# Reading a designed interface on 3-dehydroquinate dehydratase

The target is 3-dehydroquinate dehydratase from Dyella, an enzyme of the shikimate pathway. The binder is a minibinder of 84 residues. All the structures are models, and each effect is inferred by comparing a structure prediction model's interface scores; nothing here has been measured.

Target: MPHSFRLSQGRDLVTIMIIQGPHASAGSLGNDLLSHLQSLAHAAGRTLELCTCGGLRDFVARVRAVKPTTEFMLLDPGDLAQQVQVHPEAGLGDALDKLATPYIEVHDDSDAALEPRDSSHGAPVATIIINGDLATSYQIALGIALRQLDG

Starting design: PDRIRIRPVRLKVERLSGGRLRAEFDFSAGGPRTIRINFNFPADDGSPEELLKKILELLNWPDIRLDPEAAERLARAVERFLRR

Predicted structure:
Amino acid sequence: MPHSFRLSQGRDLVTIMIIQGPHASAGSLGNDLLSHLQSLAHAAGRTLELCTCGGLRDFVARVRAVKPTTEFMLLDPGDLAQQVQVHPEAGLGDALDKLATPYIEVHDDSDAALEPRDSSHGAPVATIIINGDLATSYQIALGIALRQLDG
Amino acid sequence: PDRIRIRPVRLKVERLSGGRLRAEFDFSAGGPRTIRINFNFPADDGSPEELLKKILELLNWPDIRLDPEAAERLARAVERFLRR
Repeated sequence: MPHSFRLSQGRDLVTIMIIQGPHASAGSLGNDLLSHLQSLAHAAGRTLELCTCGGLRDFVARVRAVKPTTEFMLLDPGDLAQQVQVHPEAGLGDALDKLATPYIEVHDDSDAALEPRDSSHGAPVATIIINGDLATSYQIALGIALRQLDG
Repeated sequence: PDRIRIRPVRLKVERLSGGRLRAEFDFSAGGPRTIRINFNFPADDGSPEELLKKILELLNWPDIRLDPEAAERLARAVERFLRR
């Protein structure tokens, strides 16, 4: 019986997915930060991937298309967070309610949270808000995610 | 490596509809900016010791460190809330 097949490959290499919306300022991850985050995930036996989205519909589609092998998500809606409140017909709330994958929201504007205070199902594990410091938000979010997955 | 050291400067814990608990923290990381983290926990009986343990474990990772004295202050604040 090949225990090596069950031990090694599919279960020790799992994906943390970042879905990033547009930012008015240069909110994209710099190469050094992304490499650092990927190195931290790799040391914990995971992979980390970045998907950037240009609009609300694309963002919702990415949330709906998440694969069962994705173990955790970091959602960085950026400028889309305000659009979510005005456009419930885009379906982000429904997509998050149906999402089985745990997630953390990151925001660089204190006015830009996706989840209302008395939200329904589908609440994030955490929401991290640091005005003007997206890089620190990603580092904290990944640390929390990896600790959650380590259990 | 330089870890992000955080200490709480404000804490609010509240019960939400549906029985969930939300712990809102403002932390200082030694700069002018405040880090706000809102944790959401599923509905349960909310043992103060178990909630605190979970928060401390989530905040104890290579890039994050909660000051031990701040952890004690946090523990008292959470325990006070859950005993109400």

In the starting model, the binder's strand 4 runs beside the target strand A126–I130. Binder residues R36, N38 and N40 pair backbone to backbone with target I129, T127 and V125. Between them, binder I35 rests on target I130 and I140, I37 on I128, and F39 on A126 and I144. Binder helix 1 lies near the target helix that holds G143, I144, R147 and Q148, with W61 as its broadest contact. At another edge, binder R20 reaches target S119.

This design is the first current lead. Each mutant below is built on the current lead of its moment and compared with it.

## R20Y, E24V and N60D

What happens when three mutations land together, two on strand 3 and one on helix 1? R20 hydrogen-bonds to target S119, through both its side chain and its backbone. E24 has no steady contact with the target, and N60 makes a hydrogen bond from its own backbone to target R147.

The mutant ranks worse, and the current lead stays. The model offers no trustworthy placement for it, so no new contacts can be read. R20Y does remove a positive charge that was hydrogen-bonding to S119, which may contribute, but the three mutations cannot be separated.

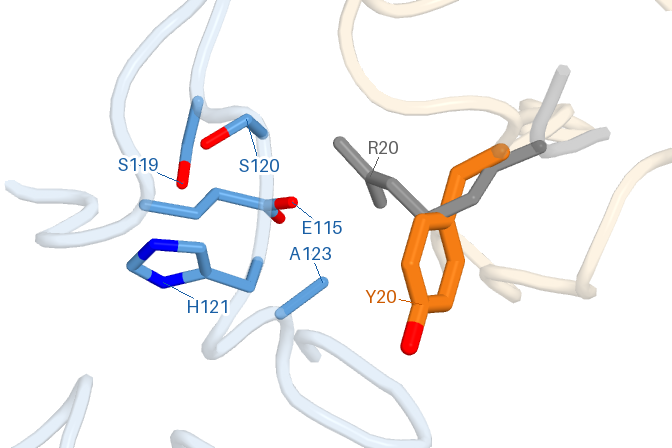
Close-up of R20Y with target residues E115, S119, S120, H121 and A123; the old side chain is gray, the new one orange and the target's residues blue. Only one of the repeated predictions is pictured each time, with dashes for its possible hydrogen bonds; the text counts only contacts that most of the models share.

## L58Q

L58 sits on helix 1, where its nonpolar side chain packs against target I144 and Q148. Can a polar side chain of similar length stand in for it?

The mutant ranks about the same, so the current lead is kept. Q58 only grazes target I144, R147 and Q148, while binder I37 now also packs on target I140. Glutamine's polar amide probably suits this mixed patch about as well as leucine does.

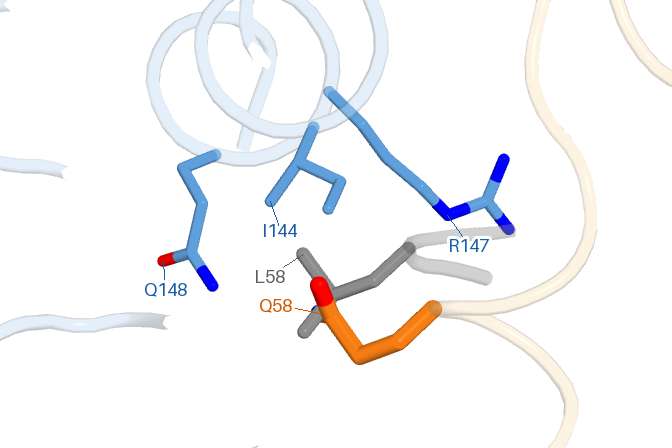
Close-up of L58Q with target residues I144, R147 and Q148.

## L16N, F39M and N40D

Here one mutation falls on strand 2 and two on strand 4. L16 only brushes target R117. F39 packs on target A126 and I144. N40 packs on A123, hydrogen-bonds through its side chain to the backbone of P124, and pairs with the backbone of V125. How much of this can change at once?

The mutant ranks far worse and is set aside. Its predicted pose is too uncertain to show what replaces the old contacts. N40D puts a negative charge where a neutral amide was bonding, a plausible source of trouble, yet F39M and L16N could share the blame.

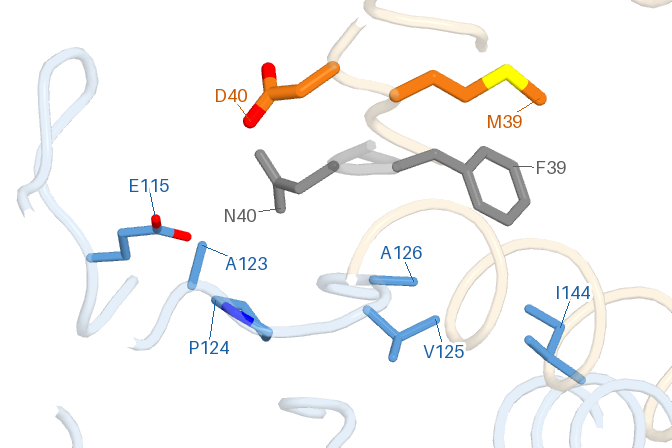
Close-up of N40D and F39M, laid onto the earlier design's pose, with target residues E115, A123, P124, V125, A126 and I144.

## R36D

R36, on strand 4, pairs with the backbone of target I129 and also lays its side chain on that residue. Would a short, negatively charged side chain do as well?

It ranks worse, leaving the current lead in place. The model does not settle on a dependable pose, so the fate of the backbone pairing is unknown. One likely factor is that aspartate is charged and has little nonpolar surface to offer I129.

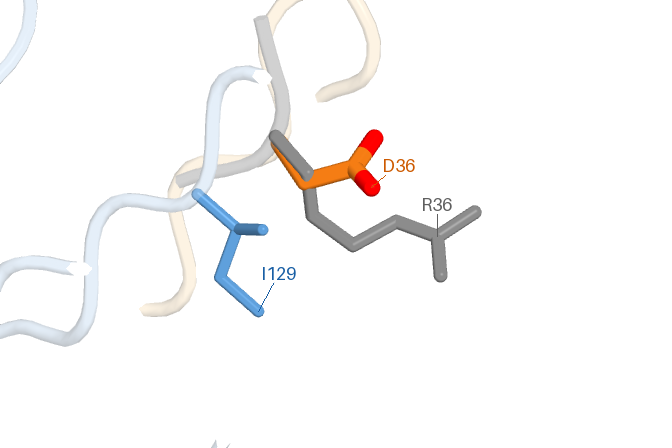
Close-up of R36D with target residue I129.

## I35L

I35 packs on target I130 and I140 from strand 4. Leucine has the same size and is just as nonpolar, differing only in where it branches. Is that difference small enough to ignore?

Apparently not: the mutant ranks worse, and I35 remains. No confident placement emerges for L35. Side-chain shape may matter here, but the contacts do not explain the result.

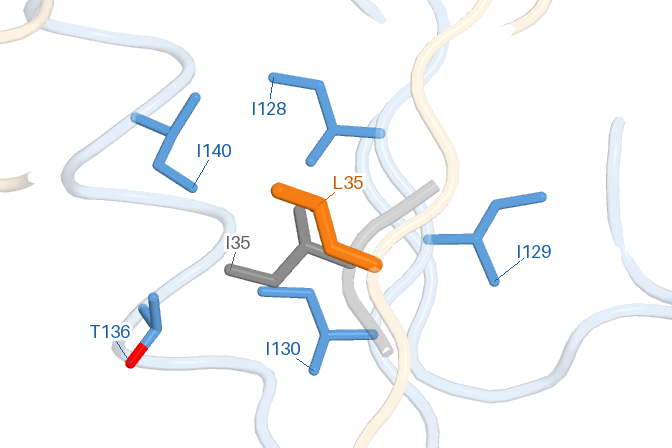
Close-up of I35L with target residues I128, I129, I130, T136 and I140.

## E14Q, F39P and N60D

This mutant changes strand 2, strand 4 and helix 1 together. E14 lightly touches target R117, F39 packs on target A126 and I144, and N60 bonds through its backbone to target R147. What does the combination do?

It ranks far worse, and the current lead is unchanged. The resulting pose cannot be relied on. F39P takes away an aromatic ring from a nonpolar contact and puts a rigid proline in a strand, which is a reasonable suspect, though the trio gives no proof against any one mutation.

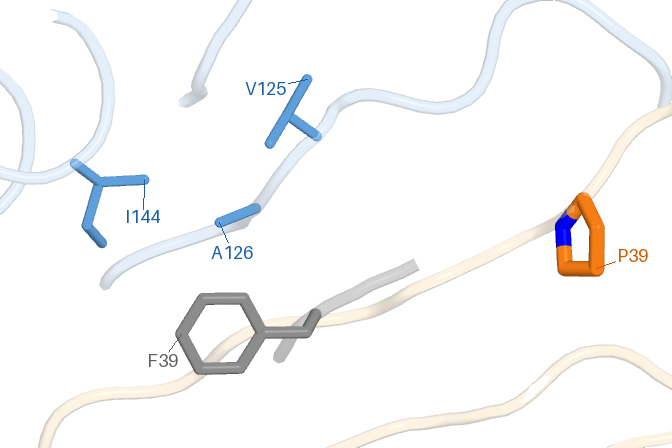
Close-up of F39P, laid onto the earlier design's pose, with target residues V125, A126 and I144.

## I37T

I37 lies mid-strand and packs on target I128. Threonine keeps the branched shape but is smaller and carries a hydroxyl group. Does the shape suffice?

The mutant ranks far worse, so isoleucine stays in the current lead. There is no reliable pose for T37. The likely reason is the loss of nonpolar surface facing I128.

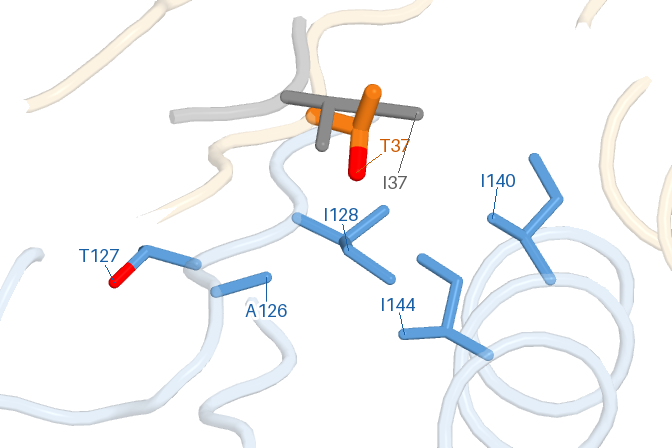
Close-up of I37T, laid onto the earlier design's pose, with target residues A126, T127, I128, I140 and I144.

## I37Y

If a smaller side chain is one test of this position, a larger one is another. Tyrosine would replace I37's compact contact with target I128 by a broad aromatic ring. Is there room for it?

Again the mutant ranks far worse, and the current lead holds. The model cannot place Y37 with confidence. The ring is probably too bulky for a site that isoleucine fills.

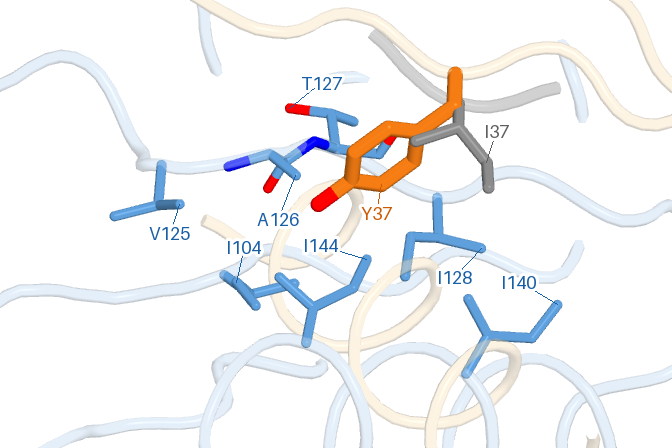
Close-up of I37Y, laid onto the earlier design's pose, with target residues I104, V125, A126, T127, I128, I140 and I144.

## V9L, L16N and R22Q

These three mutations sit on strands 2 and 3, away from the central pairing. V9 has no steady target contact, L16 skims target R117, and R22 lightly touches P116 and R117. Can such a lightly engaged edge be altered freely?

The mutant ranks worse and is not carried forward. Its pose is too uncertain to supply new contacts. The old contacts are too slight to explain the drop, and nothing separates the three mutations.

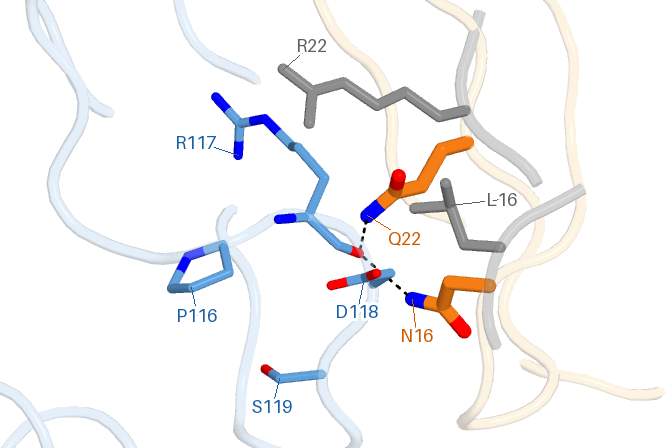
Close-up of R22Q and L16N with target residues P116, R117, D118 and S119.

## N40I

N40 is now changed alone. Its side chain hydrogen-bonds to the backbone of target P124, it packs on A123, and its backbone pairs with V125. Could a nonpolar side chain make up for the lost amide?

The mutant ranks far worse, and N40 stays. No dependable pose is available. Isoleucine's side chain cannot hydrogen-bond, so losing the link to P124 is the likeliest cost.

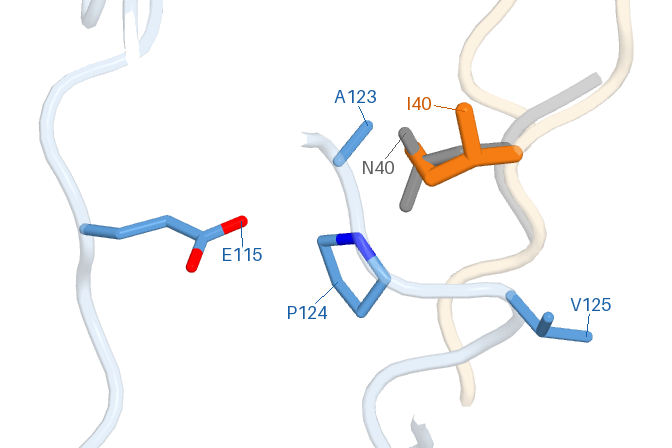
Close-up of N40I with target residues E115, A123, P124 and V125.

## E24D, I35A and I37K

E24 makes no steady contact, while I35 packs on target I130 and I140 and I37 packs on I128. What if the first is shortened, the second trimmed to alanine, and the third given a positive charge?

This mutant ranks worse than the current lead, which stays. The model gives no clear placement. Both I35A and I37K reduce the nonpolar character of the strand's contact with target isoleucines, a probable cause, but their shares cannot be told apart.

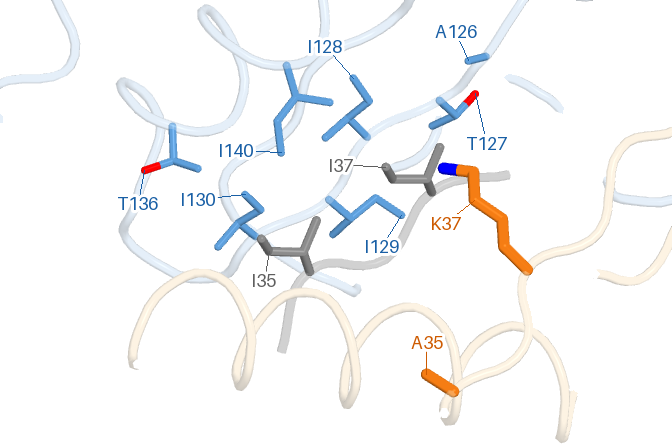
Close-up of I35A and I37K, laid onto the earlier design's pose, with target residues A126, T127, I128, I129, I130, T136 and I140.

## R20F, W61Q and P62G

R20 hydrogen-bonds to target S119. W61 packs on target G143, L146 and R147, and its neighbor P62 has no steady contact. What follows if R20 becomes aromatic, W61 becomes a polar amide and P62 becomes glycine?

The mutant ranks far better and becomes the current lead. Q61 pairs with the backbone of target I144, packs on I144 and R147, bonds through its own backbone to R147, and hydrogen-bonds to Q148. F20 just grazes S120, and G62 lightly meets I140, I144 and R147. Elsewhere, D63 forms a salt bridge with R147, T34 pairs with N131, and I4 packs on I140. In exchange, I35 no longer packs on I140, E57 loses its backbone bond to R147, and L58 loosens from Q148. Glutamine's polarity probably suits R147 and Q148, but the gain belongs to the trio.

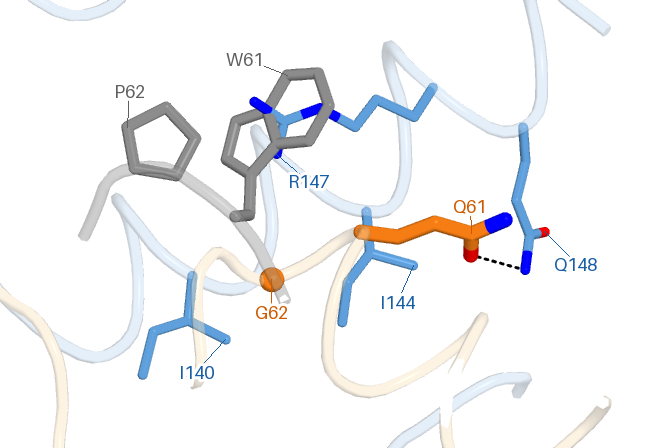
Close-up of W61Q and P62G, with the old binder laid onto the new pose, and target residues I140, I144, R147 and Q148.

## I37Q

In the new current lead, I37 still packs on target I128. Does a polar amide, similar in length to many nonpolar side chains, work at this position?

It ranks far worse, and I37 is retained. The predicted pose is not dependable. Glutamine's polarity is probably a poor match for I128.

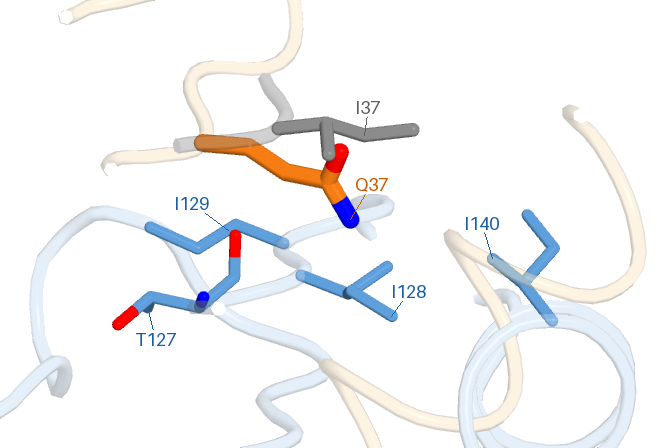
Close-up of I37Q, laid onto the earlier design's pose, with target residues T127, I128, I129 and I140.

## N38I, Q61E and D63G

N38 pairs with the backbone of target T127. Q61 holds I144, R147 and Q148, and D63 forms a salt bridge with R147. How does the interface respond when all three change?

The mutant ranks far worse, so none of these mutations is kept. I38 preserves the pairing with T127. E61 still pairs with and packs on I144 and touches R147, but the hydrogen bonds to R147 and Q148 are gone. G63 has no steady contact, R22 loses its hydrogen bond to the backbone of R117, and T34 loses its pairing with N131. Removing D63's charge ends the salt bridge, a likely part of the cost, though not one that can be isolated.

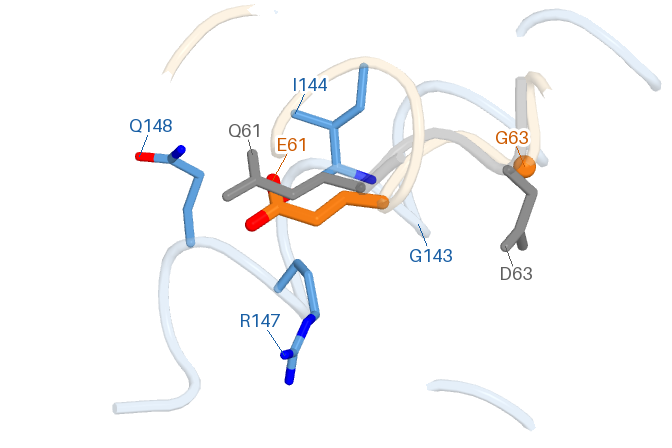
Close-up of Q61E and D63G with target residues G143, I144, R147 and Q148.

## L58R

L58 now only grazes target I144 and Q148. Could a long, positively charged side chain find more to do from this helix position?

The mutant ranks better and is the new current lead. R58 hydrogen-bonds through its side chain to the backbone of target V125 and packs on the same residue. F20 gains packing on A123, while R22 gives up its hydrogen bond to the backbone of R117. Arginine's length and polarity probably let it make a contact leucine could not.

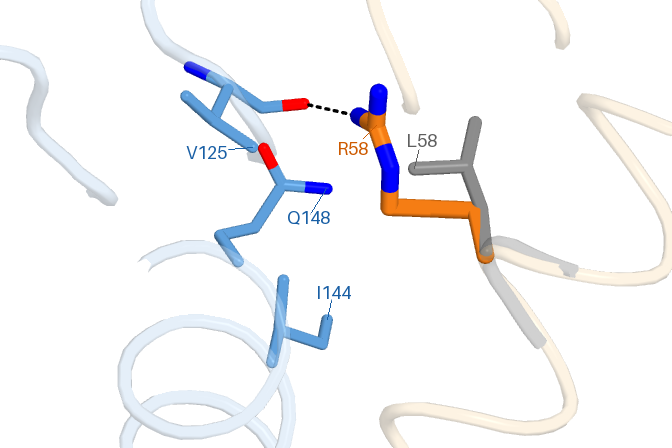
Close-up of L58R with target residues V125, I144 and Q148.

## I37M

I37 packs on target I128 in the current lead. Methionine is also nonpolar, but unbranched and more flexible. Is that an acceptable exchange?

It ranks better, and M37 is carried forward. The new side chain touches target T127, I128 and I140, each only lightly, and S17 gains a hydrogen bond to the backbone of D118. Staying nonpolar without adding a ring may be what suits this site, though such light contacts do not fully explain the gain.

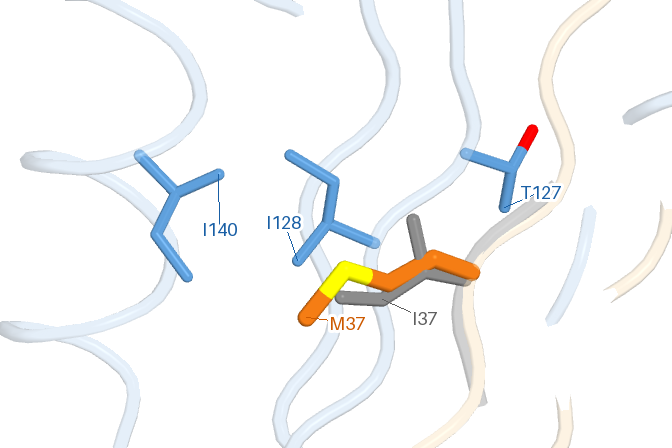
Close-up of I37M with target residues T127, I128 and I140.

## N38L

N38 pairs with the backbone of target T127. Will a nonpolar side chain at this position add useful packing?

The mutant ranks worse, and N38 stays in the current lead. Yet L38 keeps the pairing and adds packing on T127. I4 also packs on I140, M37 on I128, and R58 on I144. The contacts alone would suggest a gain, so they do not explain the result.

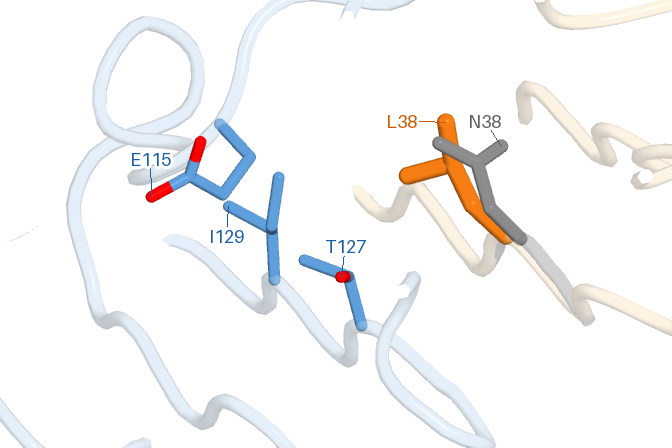
Close-up of N38L with target residues E115, T127 and I129.

## P32D, R36T and N38H

P32 brushes target N131 from a loop. R36 hydrogen-bonds through its side chain to the backbone of S110 and pairs with I129, while N38 pairs with T127. Can all three be replaced together?

The mutant ranks worse, and the current lead stands. T36 and H38 keep their backbone pairings and pack on I129 and T127, and I4, M37 and R58 gain packing on I140, I128 and I144. Against that, D32 has no steady contact, R36's bond to S110 disappears, and T34 loses both its packing on S110 and its pairing with N131. Threonine is too short to replace arginine's reach, a probable factor among three mutations.

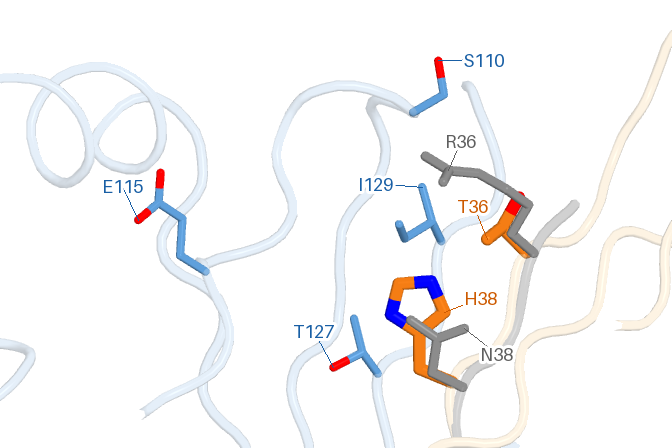
Close-up of N38H and R36T with target residues S110, E115, T127 and I129.

## The best design

The overall best is the I37M mutant, which carries R20F, I37M, L58R, W61Q and P62G. It ranks far better than the starting design, and its predicted interface is confident.

Final design: PDRIRIRPVRLKVERLSGGFLRAEFDFSAGGPRTIRMNFNFPADDGSPEELLKKILERLNQGDIRLDPEAAERLARAVERFLRR

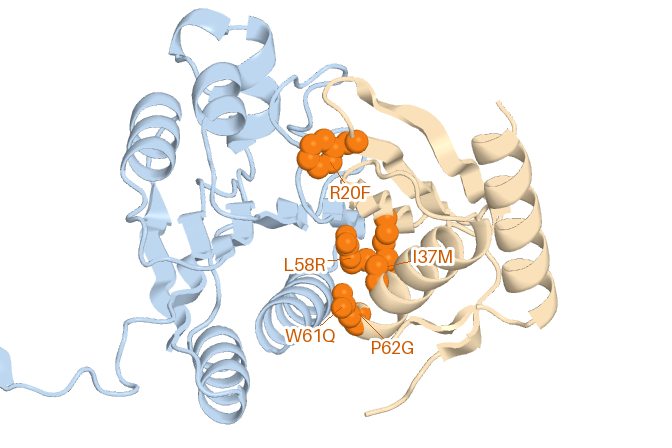
The whole final complex, with the target pale blue, the binder pale orange, and the side chains that differ from the start shown as orange spheres.

## What this target wants from a binder

The predictions favor a strand paired with target V125, T127 and I129, supported by a helix near I144, R147 and Q148.

Along the strand, position 37 calls for a nonpolar side chain without a ring: isoleucine serves and methionine ranks better, while threonine, tyrosine and glutamine each rank far worse. Position 35 favors isoleucine over leucine. Position 40 favors asparagine, whose side chain bonds to the backbone of P124. Arginine is the best choice tried at 36, and aspartate alone is worse there. At 38, asparagine is favored over leucine, for reasons the contacts leave open. Phenylalanine at 39 was changed only alongside other residues, so its importance is likely but not isolated.

On the helix, arginine is favored at 58, where leucine and glutamine rank about equally. Glutamine at 61 and aspartate at 63 make fitting polar and charged contacts with R147, and glutamine also bonds to Q148. Their separate value is unproven, as is that of phenylalanine at 20 and glycine at 62.

The predictions advise against polar or bulky aromatic side chains at 37, a negative charge at 36, and the loss of the amide at 40. They also warn that added packing does not guarantee a better rank.